A tyrosine sits in a loop of our target, the ImpA N-terminal domain-containing protein from Rhodobacterales, at a site that also offers a helical surface and a cluster of acidic residues. Facing it is an 88-residue helical minibinder. Every complex here is a computed model, and every binding outcome is a prediction, not a measurement.

Target: MDLDTLLAGFDGDAPSGPDLEYDAAFSDLAIAATAKGEQQVGDKVIDAEDADYAEVVKLGEALLEQTMDLRIAVYLAEAGLNRNGYPYFAQVLDYIRRALQDHWDTVHPQLDADDDNDPTERVNALVGLVDDATVLRQLRRAPLSDSKMMGRFSLRHVSVAKGEIVAPSDMENPPDMAAVGAALKDTPEEEMTEIRQSIGAALEHTAAIDAILAEHVPGQGPDFAPLQVLLKTGQAVIAECLGEAAPVAEDGALSDGEEGEASQAGGAPAAGAGVSGINSTNDVLRAIDLMLEYYARNEPSSPVPIFLKRAKRLVSADFITIMKDMASSGIAEVATIGGLSSDEYE

Starting binder: GYPEKFKGFLFFFERPYNALLDVFENNEVAEEDRELQERLVRRVAELAEKTAEDMANGTATDEQFEEVFKALKKFRKALALLKFKLRQ

Predicted starting complex, target first:
């Protein structure tokens, strides 16, 4: 990416260009970036699919020629880690750093001028850089080595090699640390230097981003520690395996949950909220939550919660189905009047 | 123009709504926060339905589109703040 060109400022009264969030090109990018879970379509079961990272890079880079947008940059961080590794990731972090530093007043998502310049949307976009399921997942998979003979090993492989995690079922021939070290030593010197410099640059850019956010929106920025720990671990691994003095690495070991989410089973409903009547779908959901709390507290061996949780999911699905039906009907009618094909909505 | 941007409405509403459902399923959410989110979602749904009907009749106004996008923005900001609160 040519950052000087992308960040020079666009013509006219909009230095960061237009906000393209609701444009078709932006939705195409967001769709390409969405991993697909296992699905059933009619009688067919469709296997889970990763995001189309090549398409994300293509669409995201094209969009940055028209707008300065942190959401697009975060999509490129994830996809670029997958496609191009640490060097691309460092460039994306530098883009974000410079956009915040030089274009704070106009970069998208903009501050909400109608709400005392509320930074919530901008900060929420940057939280994506520490998202365990996307950016951090790809960071753990980015190659530290690139040896045709010895392999392309990542932090994920290092964690297995150190015995910090059990080898995942999708990891063929898990390495030991001798294999990781051999691969790093066999990586072409130019490439190894580029990776090491890129990890160092990513750390510098992350620290600068954190400082800019602390200045403009104190106490509201993301916690970048999970990102910094992974980058520092990469530095330490490379330094140790190449026989150099290692930087001090934090003891943030990669966990078994690198692919999972932190999930907390149902909470207590609001205390003191009795059932005053059931007049809406939301009232139904609230009543079910109260019943689930009763069983969890008083009758934990009861099988009734299994059925209540199923009912709760059916109520929620009905609500979203109604929303889809209302939106689809209106969009299809407008597309017909405007001369657009109806297949654009399926 | 506004009609073109509204064509993506289902996608731009559905994803945050599914995220909200995941938050409710996986977290202890205060009644006050739950009621706020549900109210904001209902408002988006009401405005979107009316706007879609008026688009079909050729009577939709730029103000209606602006109100739909404003309501969606309010919902997404409240969701983002709720997610920050739950991560603390």
């Amino acid at each position: 990416m040519d950052l000087d060109t992308l960040l020079a400022g666009f013509d006219g009264d909009a230095p960061s260009g237009p906000d393209l969030e609701y444009d078709a090109a932006f939705s195409d990018l967001a769709i390409a970036a969405t991993a697909k879970g296992e699905q059933q379509v009619g009688d067919k079961v469709i296997d889970a699919e990763d995001a189309d990272y090549a398409e994300v890079v293509k669409l995201g880079e094209a969009l940055l020629e028209q707008t300065m947008d942190l959401r697009i940059a975060v999509y490129l961080a994830e996809a670029g880690l997958n496609r191009n590794g640490y060097p691309y990731f460092a460039q994306v972090l530098d883009y974000i750093r410079r956009a915040l530093q030089d274009h704070w007043d106009t970069v998208h998502p903009q501050l909400d001028a109608d709400d005392d310049n509320d930074p919530t949307e901008r900060v929420n976009a940057l939280v994506g850089l520490v998202d365990d399921a996307t950016v951090l997942r790809q960071l753990r998979r980015a190659p530290l080595s690139d040896s045709k003979m010895m392999g392309r090993f990542s932090l994920r492989h290092v964690s297995v090699a150190k015995g910090e995690i059990v080898a995942p079922s999708d990891m063929e021939n898990p390495p030991d640390m001798a294999a990781v070290g051999a691969a790093l030593k066999d990586t072409p010197e130019e490439e190894m230097t580029e990776i090491r410099q890129s990890i160092g640059a990513a750390l510098e850019h992350t620290a600068a981003i954190d400082a800019i956010l602390a200045e403009h929106v104190p106490g509201q920025g993301p916690d970048f520690a999970p990102l910094q720990v992974l980058l520092k671990t990469g530095q330490a691994v490379i330094a140790e395996c190449l026989g150099e003095a290692a930087p001090v690495a934090e003891d943030g070991a990669l966990s078994d949950g690198e692919e999972g989410e932190a999930s907390q089973a149902g909470g207590a409903p609001a205390a003191g909220a009795g059932v005053s009547g059931i007049n809406s779908t939301n009232d139904v959901l609230r009543a079910i939550d109260l019943m689930l709390e009763y069983y969890a507290r008083n009758e934990p061996s009861s099988p009734v919660p299994i059925f209540l949780k199923r009912a709760k999911r059916l109520v929620s699905a009905d609500f979203i189905t109604i929303m889809k039906d209302m939106a689809s009907s209106g969009i299809a009618e407008v597309a017909t009047i405007g001369g657009l094909s109806s297949d654009e909505y399926e | 123009g506004y009609p073109e941007k509204f064509k993506g409405f289902l996608f731009f509403f559905e994803r945050p709504y599914n995220a909200l459902l995941d938050v409710f399923e996986n977290n202890e959410v205060a009644e006050e926060d739950r009621e706020l989110q549900e109210r904001l979602v209902r408002r988006v749904a009401e405005l979107a339905e009316k706007t879609a009907e008026d688009m079909a009749n050729g009577t939709a106004t730029d103000e209606q589109f602006e109100e739909v996008f404003k309501a969606l923005k309010k919902f997404r900001k409240a969701l983002a703040l709720l997610k920050f609160k739950l991560r603390q």

That tyrosine is Y22, initially touched by K5 and F12 from the binder's helix 1 and by F69 and L72 from helix 3. Swaps always name binder residues. Each variant is built on the working design, the best so far, and replaces it only if predicted to bind better.

## Variant 1: F11V+E25A

Q: On helix 1, F11 rests against target S27, A30 and I31, while E25 grazes target Q264 and G266. Does F11V+E25A favour binding or disfavour it?

A: It strongly disfavours predicted binding. No reliable pose emerges, so contacts cannot tell us why.

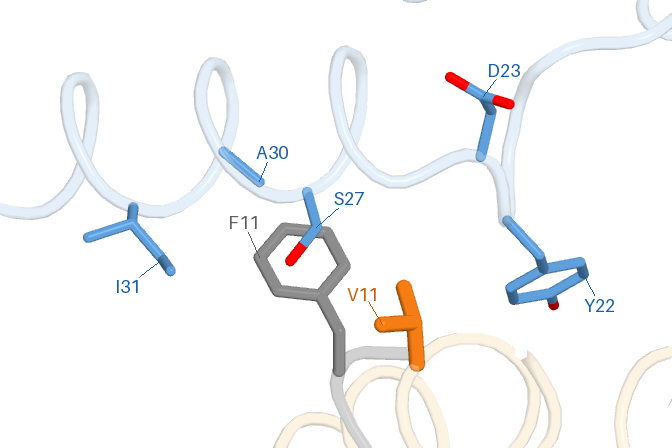
F11V near target Y22, S27, A30 and I31, with the old side chain gray, the new one orange and target residues blue. Here and below, any dashes link polar atoms that lie close in one sampled model; a bond that most other predictions lack is treated as absent in the text.

## Variant 2: K5E+K7E

Q: Early in helix 1, K5 lies against target Y22 and K7 brushes target I331. How does K5E+K7E stack up against the working design?

A: Far behind in predicted binding, with no dependable pose. Reversing charges near an acidic site may be costly, but neither swap is isolated.

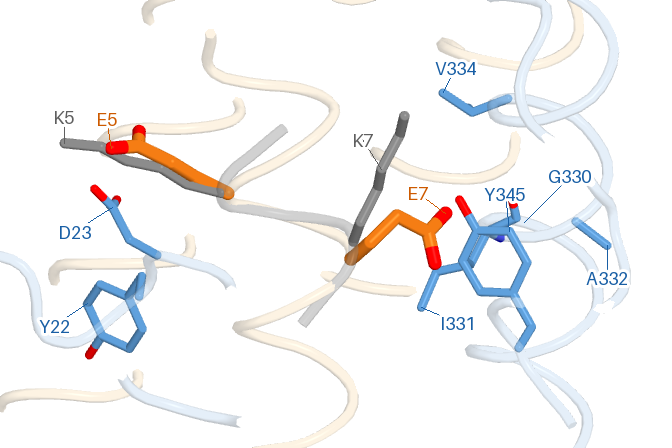
K5E+K7E laid onto the earlier pose, near target Y22, D23 and I331.

## Variant 3: F11V+L72H

Q: Binder F11 covers target S27, A30 and I31, and binder L72 meets target Y22. Could you say whether F11V+L72H is favourable?

A: It is predicted to be about neutral, so we leave it. In a shifted pose, V11 keeps only target S27, while H72 hydrogen-bonds to target Y22 and binder F9 joins it there. Gains may offset losses.

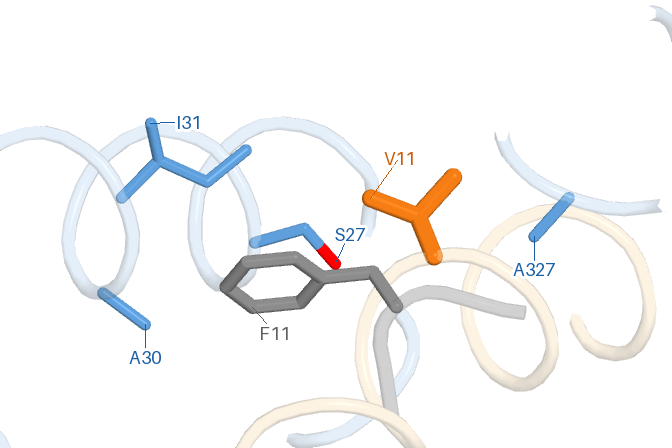
F11V beside target S27, A30 and I31.

## Variant 4: E4D+F12M

Q: On helix 1, E4 has no steady partner, while F12 nestles among target E21, Y22, F26 and S27. What does E4D+F12M do to binding strength?

A: Predicted strength falls sharply, and the pose becomes uncertain. Losing the ring may matter in this background, though E4D could contribute.

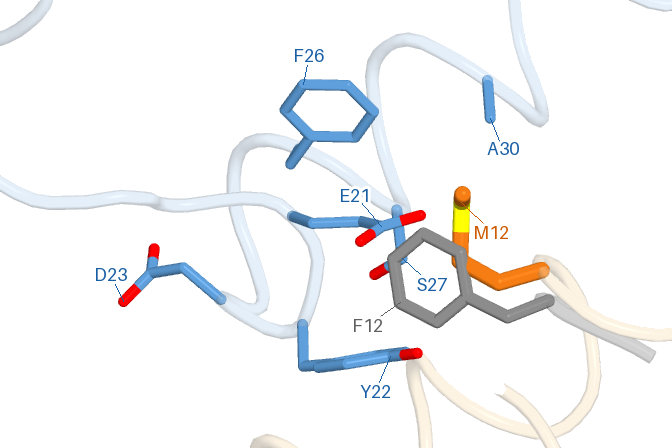
F12M among target E21, Y22, F26 and S27.

## Variant 5: K5H+K77F

Q: Binder K5 touches target Y22. On helix 3, K77 forms salt bridges with target D112, D115 and D118. How's binding affected by K5H+K77F?

A: Very negatively in the prediction, with no trustworthy pose. A plausible cause is that phenylalanine cannot pair with those acids, although K5H may share the blame.

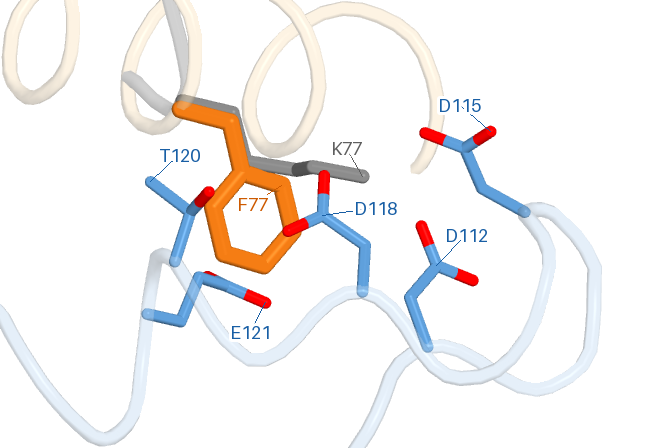
K77F laid onto the earlier pose, near target D112, D115 and D118.

## Variant 6: K7W

Q: Binder K7 only skims target I331. Does K7W favour binding or disfavour it?

A: It favours predicted binding, and we carry it forward. The binder adopts a different pose, with W7 against target L314. The broad ring may supply useful hydrophobic contact in this arrangement.

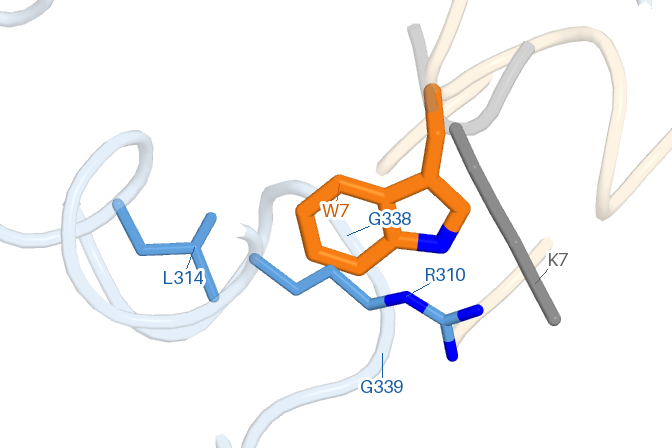
K7W near target R310 and L314, with the old binder laid onto the new pose.

## Variant 7: W7E+F11V

Q: Binder W7 touches target L314, and F11 now meets target A30, I31 and R313. How does W7E+F11V compare with the working design?

A: Far behind, as modelled. The pose shifts, E7 finds no steady partner and V11 scarcely reaches target S27. Shedding both rings may cost too much packing in this background.

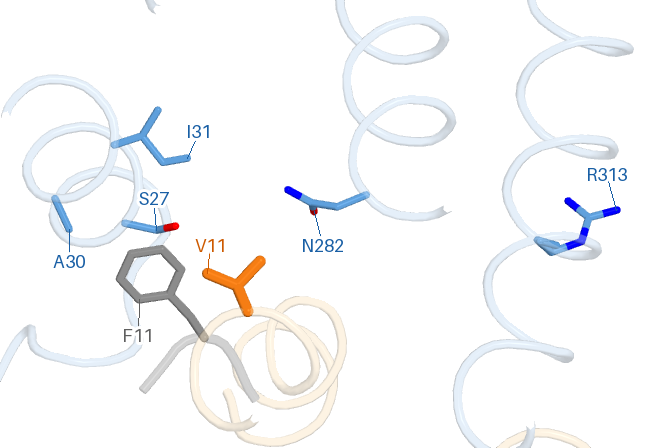
F11V near target S27, A30, I31 and R313.

## Variant 8: E14F+E49V

Q: On helix 1, E14 pairs with target R313 and touches F319. On helix 2, E49 grazes target M323 and A327. Is E14F+E49V a favourable change?

A: No, it is predicted to be very unfavourable. F14 meets target F319 and I322, and V49 meets target M323 and K324. However, the pose shifts and binder R76 loses its salt bridge to target E121, perhaps outweighing that packing.

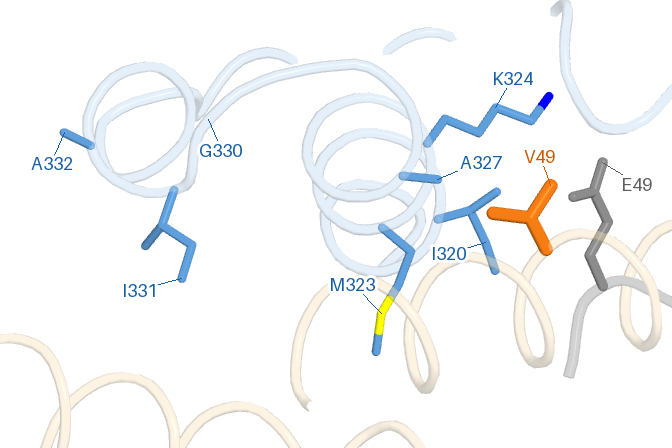
E49V beside target M323, K324 and A327.

## Variant 9: W7K+E14R

Q: Binder W7 leans on target L314, and E14 pairs with target R313. What is the impact of W7K+E14R on binding strength?

A: Computed strength drops steeply. In a shifted pose, K7 lacks a steady contact and R14 just brushes target I322. Lost packing and a positive charge near target R313 could both hurt.

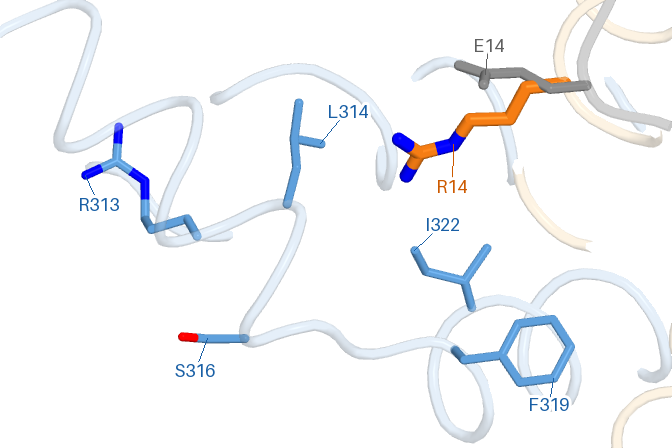
E14R near target R313, F319 and I322.

## Variant 10: R76K

Q: On helix 3, R76 bridges target E21 and E121, close to the target's positive R71. How's binding affected by R76K?

A: Very negatively, by prediction, and no convincing pose remains. Lysine keeps the charge, so arginine's reach and broad hydrogen-bonding head probably matter for spanning these acids.

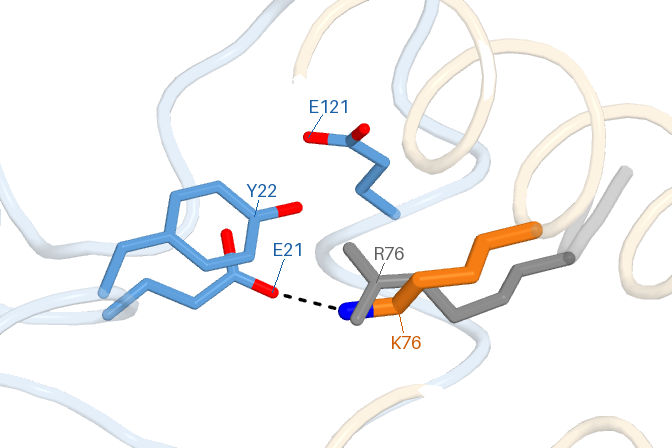
R76K near target E21, Y22 and E121.

## Variant 11: F11V+F12M

Q: Binder F11 contacts target A30, I31 and R313, while F12 contacts target E21, Y22, F26, S27 and A30. Does F11V+F12M favour binding or disfavour it?

A: It favours predicted binding, and both swaps stay. V11 meets target S27 and I31, M12 retains target E21, Y22 and F26, and a shift brings binder Y17 and L21 onto target L340. Each swap appears in earlier losing variants, so their value probably depends on the surrounding sequence.

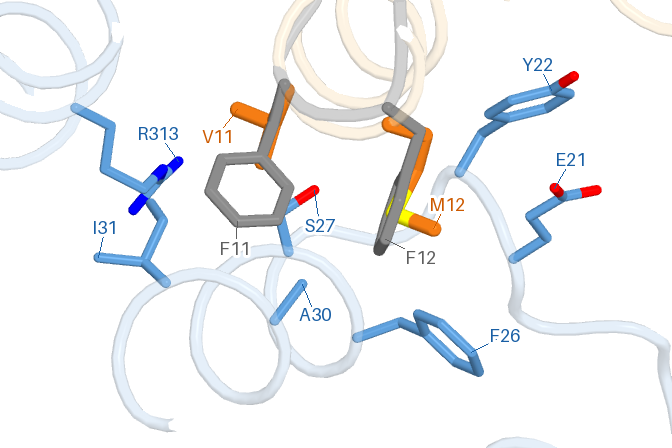
F11V+F12M against target Y22, F26, S27 and I31.

## Variant 12: F13I+R42K

Q: On helix 1, F13 presses against target F319 and M323. On helix 2, R42 skims target M326. How does F13I+R42K stack up?

A: Far behind in predicted binding, without a settled pose. Isoleucine may fit that hydrophobic patch poorly, but R42K is not ruled out.

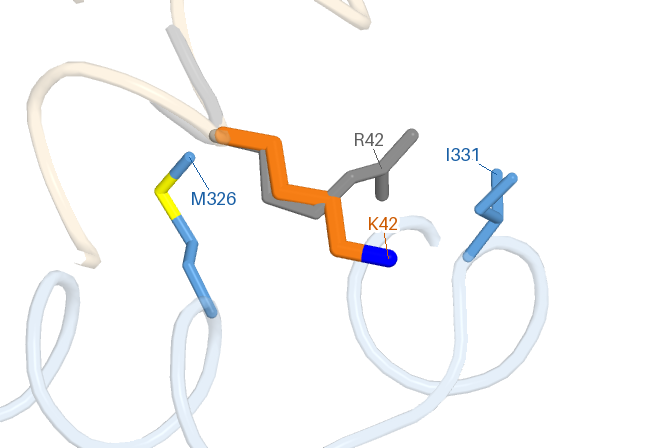
R42K laid onto the earlier pose, near target M326 and I331.

## Variant 13: W7E+P16E

Q: Binder W7 now rests on target R310 and L314, while P16, also on helix 1, has no steady partner. Would you call W7E+P16E favourable?

A: Yes, it is predicted to be favourable, and both swaps join the working design. Neither glutamate holds a steady contact, but the pose shifts and binder R15 settles against target A30. The contacts explain little; removing proline may help the helix form.

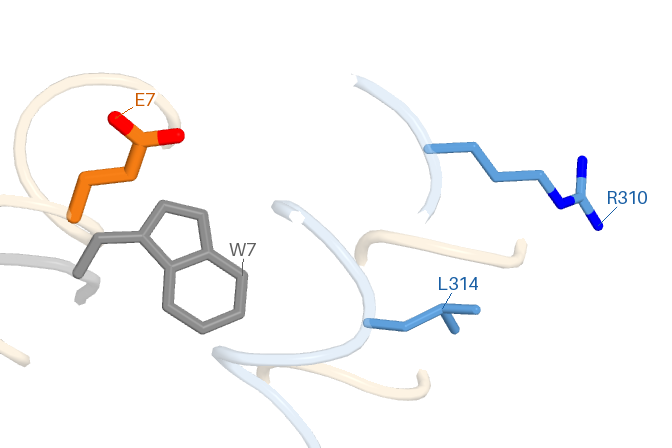
W7E near target R310 and L314.

## Variant 14: F6E+M12L

Q: On helix 1, F6 makes no lasting contact, while M12 touches target Y22 and F26. What does F6E+M12L do to binding strength?

A: Predicted strength decreases greatly. E6 stays unengaged, and L12 touches target E21 and Y22 but not F26. The shift costs binder R15 its hydrogen bonds to target A30 and T34, and binder R76 its bridge to target E121, which may explain the decline.

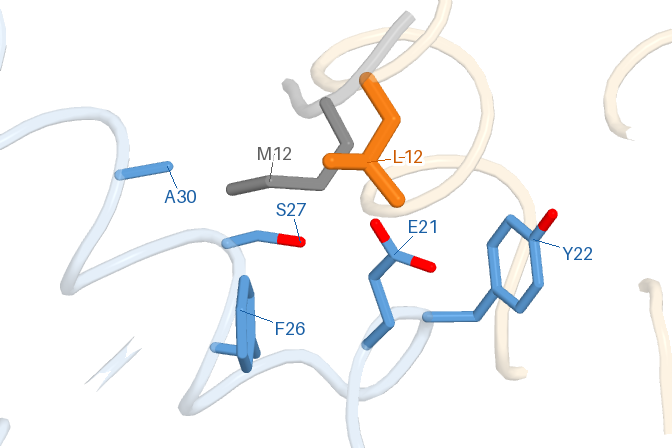
M12L beside target E21, Y22 and F26.

## Variant 15: L21K+E38R

Q: Neither L21 on helix 1 nor E38 on helix 2 now contacts the target steadily. How's binding affected by L21K+E38R?

A: Hardly at all in the prediction, so the working design stands. The pose differs, but both positions remain unengaged, which probably explains the tolerance.

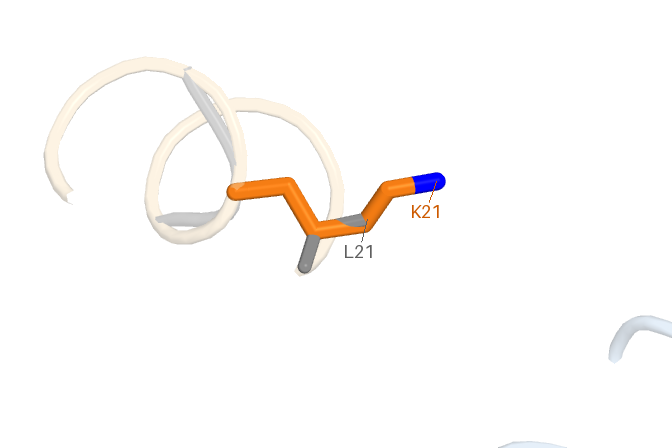
L21K with the old binder laid onto the new pose and no target residue close enough to draw.

## Variant 16: K5M+A45D

Q: Binder K5 lies against target Y22, and A45 on helix 2 grazes target M323. Does K5M+A45D favour binding or disfavour it?

A: It strongly disfavours modelled binding. M5 keeps target Y22, and D45 gains salt bridges to target R310 and R313. Yet the pose shifts, parting binder R76 from target E121 and binder K77 from target T120. The new pairing may pull helix 3 out of place.

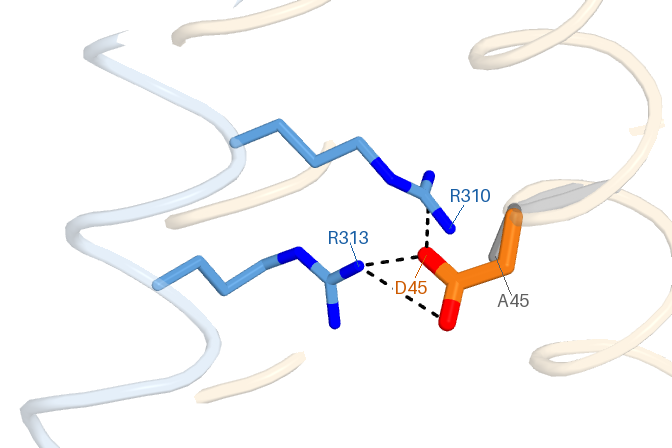
A45D near target R310 and R313, with the old binder laid onto the new pose.

## Variant 17: E49A

Q: On helix 2, E49 now has no steady partner. How does E49A compare with the working design?

A: Roughly level in predicted binding, and it is not kept. The pose shifts and A49 only brushes target M323 and K324, suggesting a peripheral position.

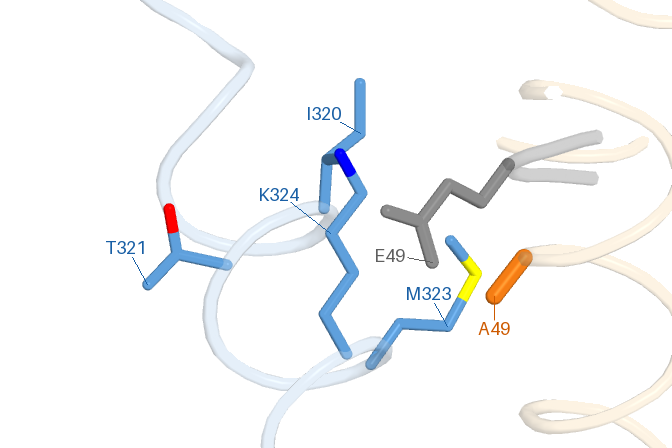
E49A near target M323 and K324.

## What this target wants

The best design is variant 13, carrying K7E+F11V+F12M+P16E. It is predicted to bind far better than the start, with a confidently modelled interface.

Final binder: GYPEKFEGFLVMFEREYNALLDVFENNEVAEEDRELQERLVRRVAELAEKTAEDMANGTATDEQFEEVFKALKKFRKALALLKFKLRQ

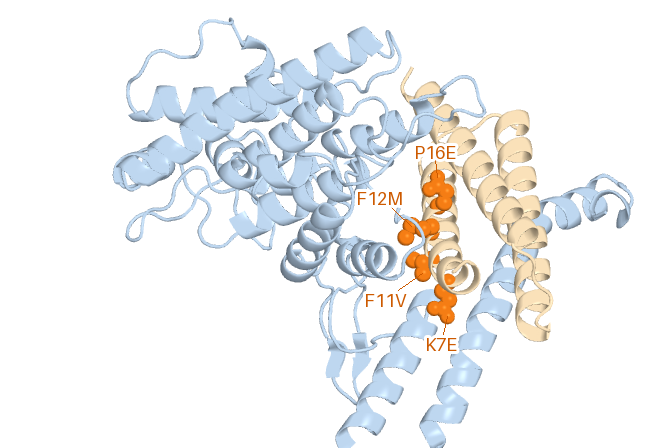
The final complex, with the target pale blue, the binder pale orange and side chains that differ from the start as orange spheres.

The predictions favour positive side chains on helix 3: R76 between target E21 and E121, K73 at target D112, and K77 among target D112, D115 and D118. The case for arginine at 76 is clearest, since even lysine falls far short.

They also favour enclosing target Y22 with the rings and aliphatic chains of binder K5, F9, M12, F69 and L72. Along helix 1, the best model pairs flexible M12 with compact V11 against target S27 and I31, keeps aromatic F13 on target M323, and lets R15 hydrogen-bond to target T34 and the A30 backbone. The binder's glutamates at 7 and 16 are supported only as a pair.

The predictions argue against adding contacts elsewhere at the expense of helix 3's salt bridges. They also caution against judging a swap from one background, since F11V, F12M and W7E each appear in both losing and winning variants.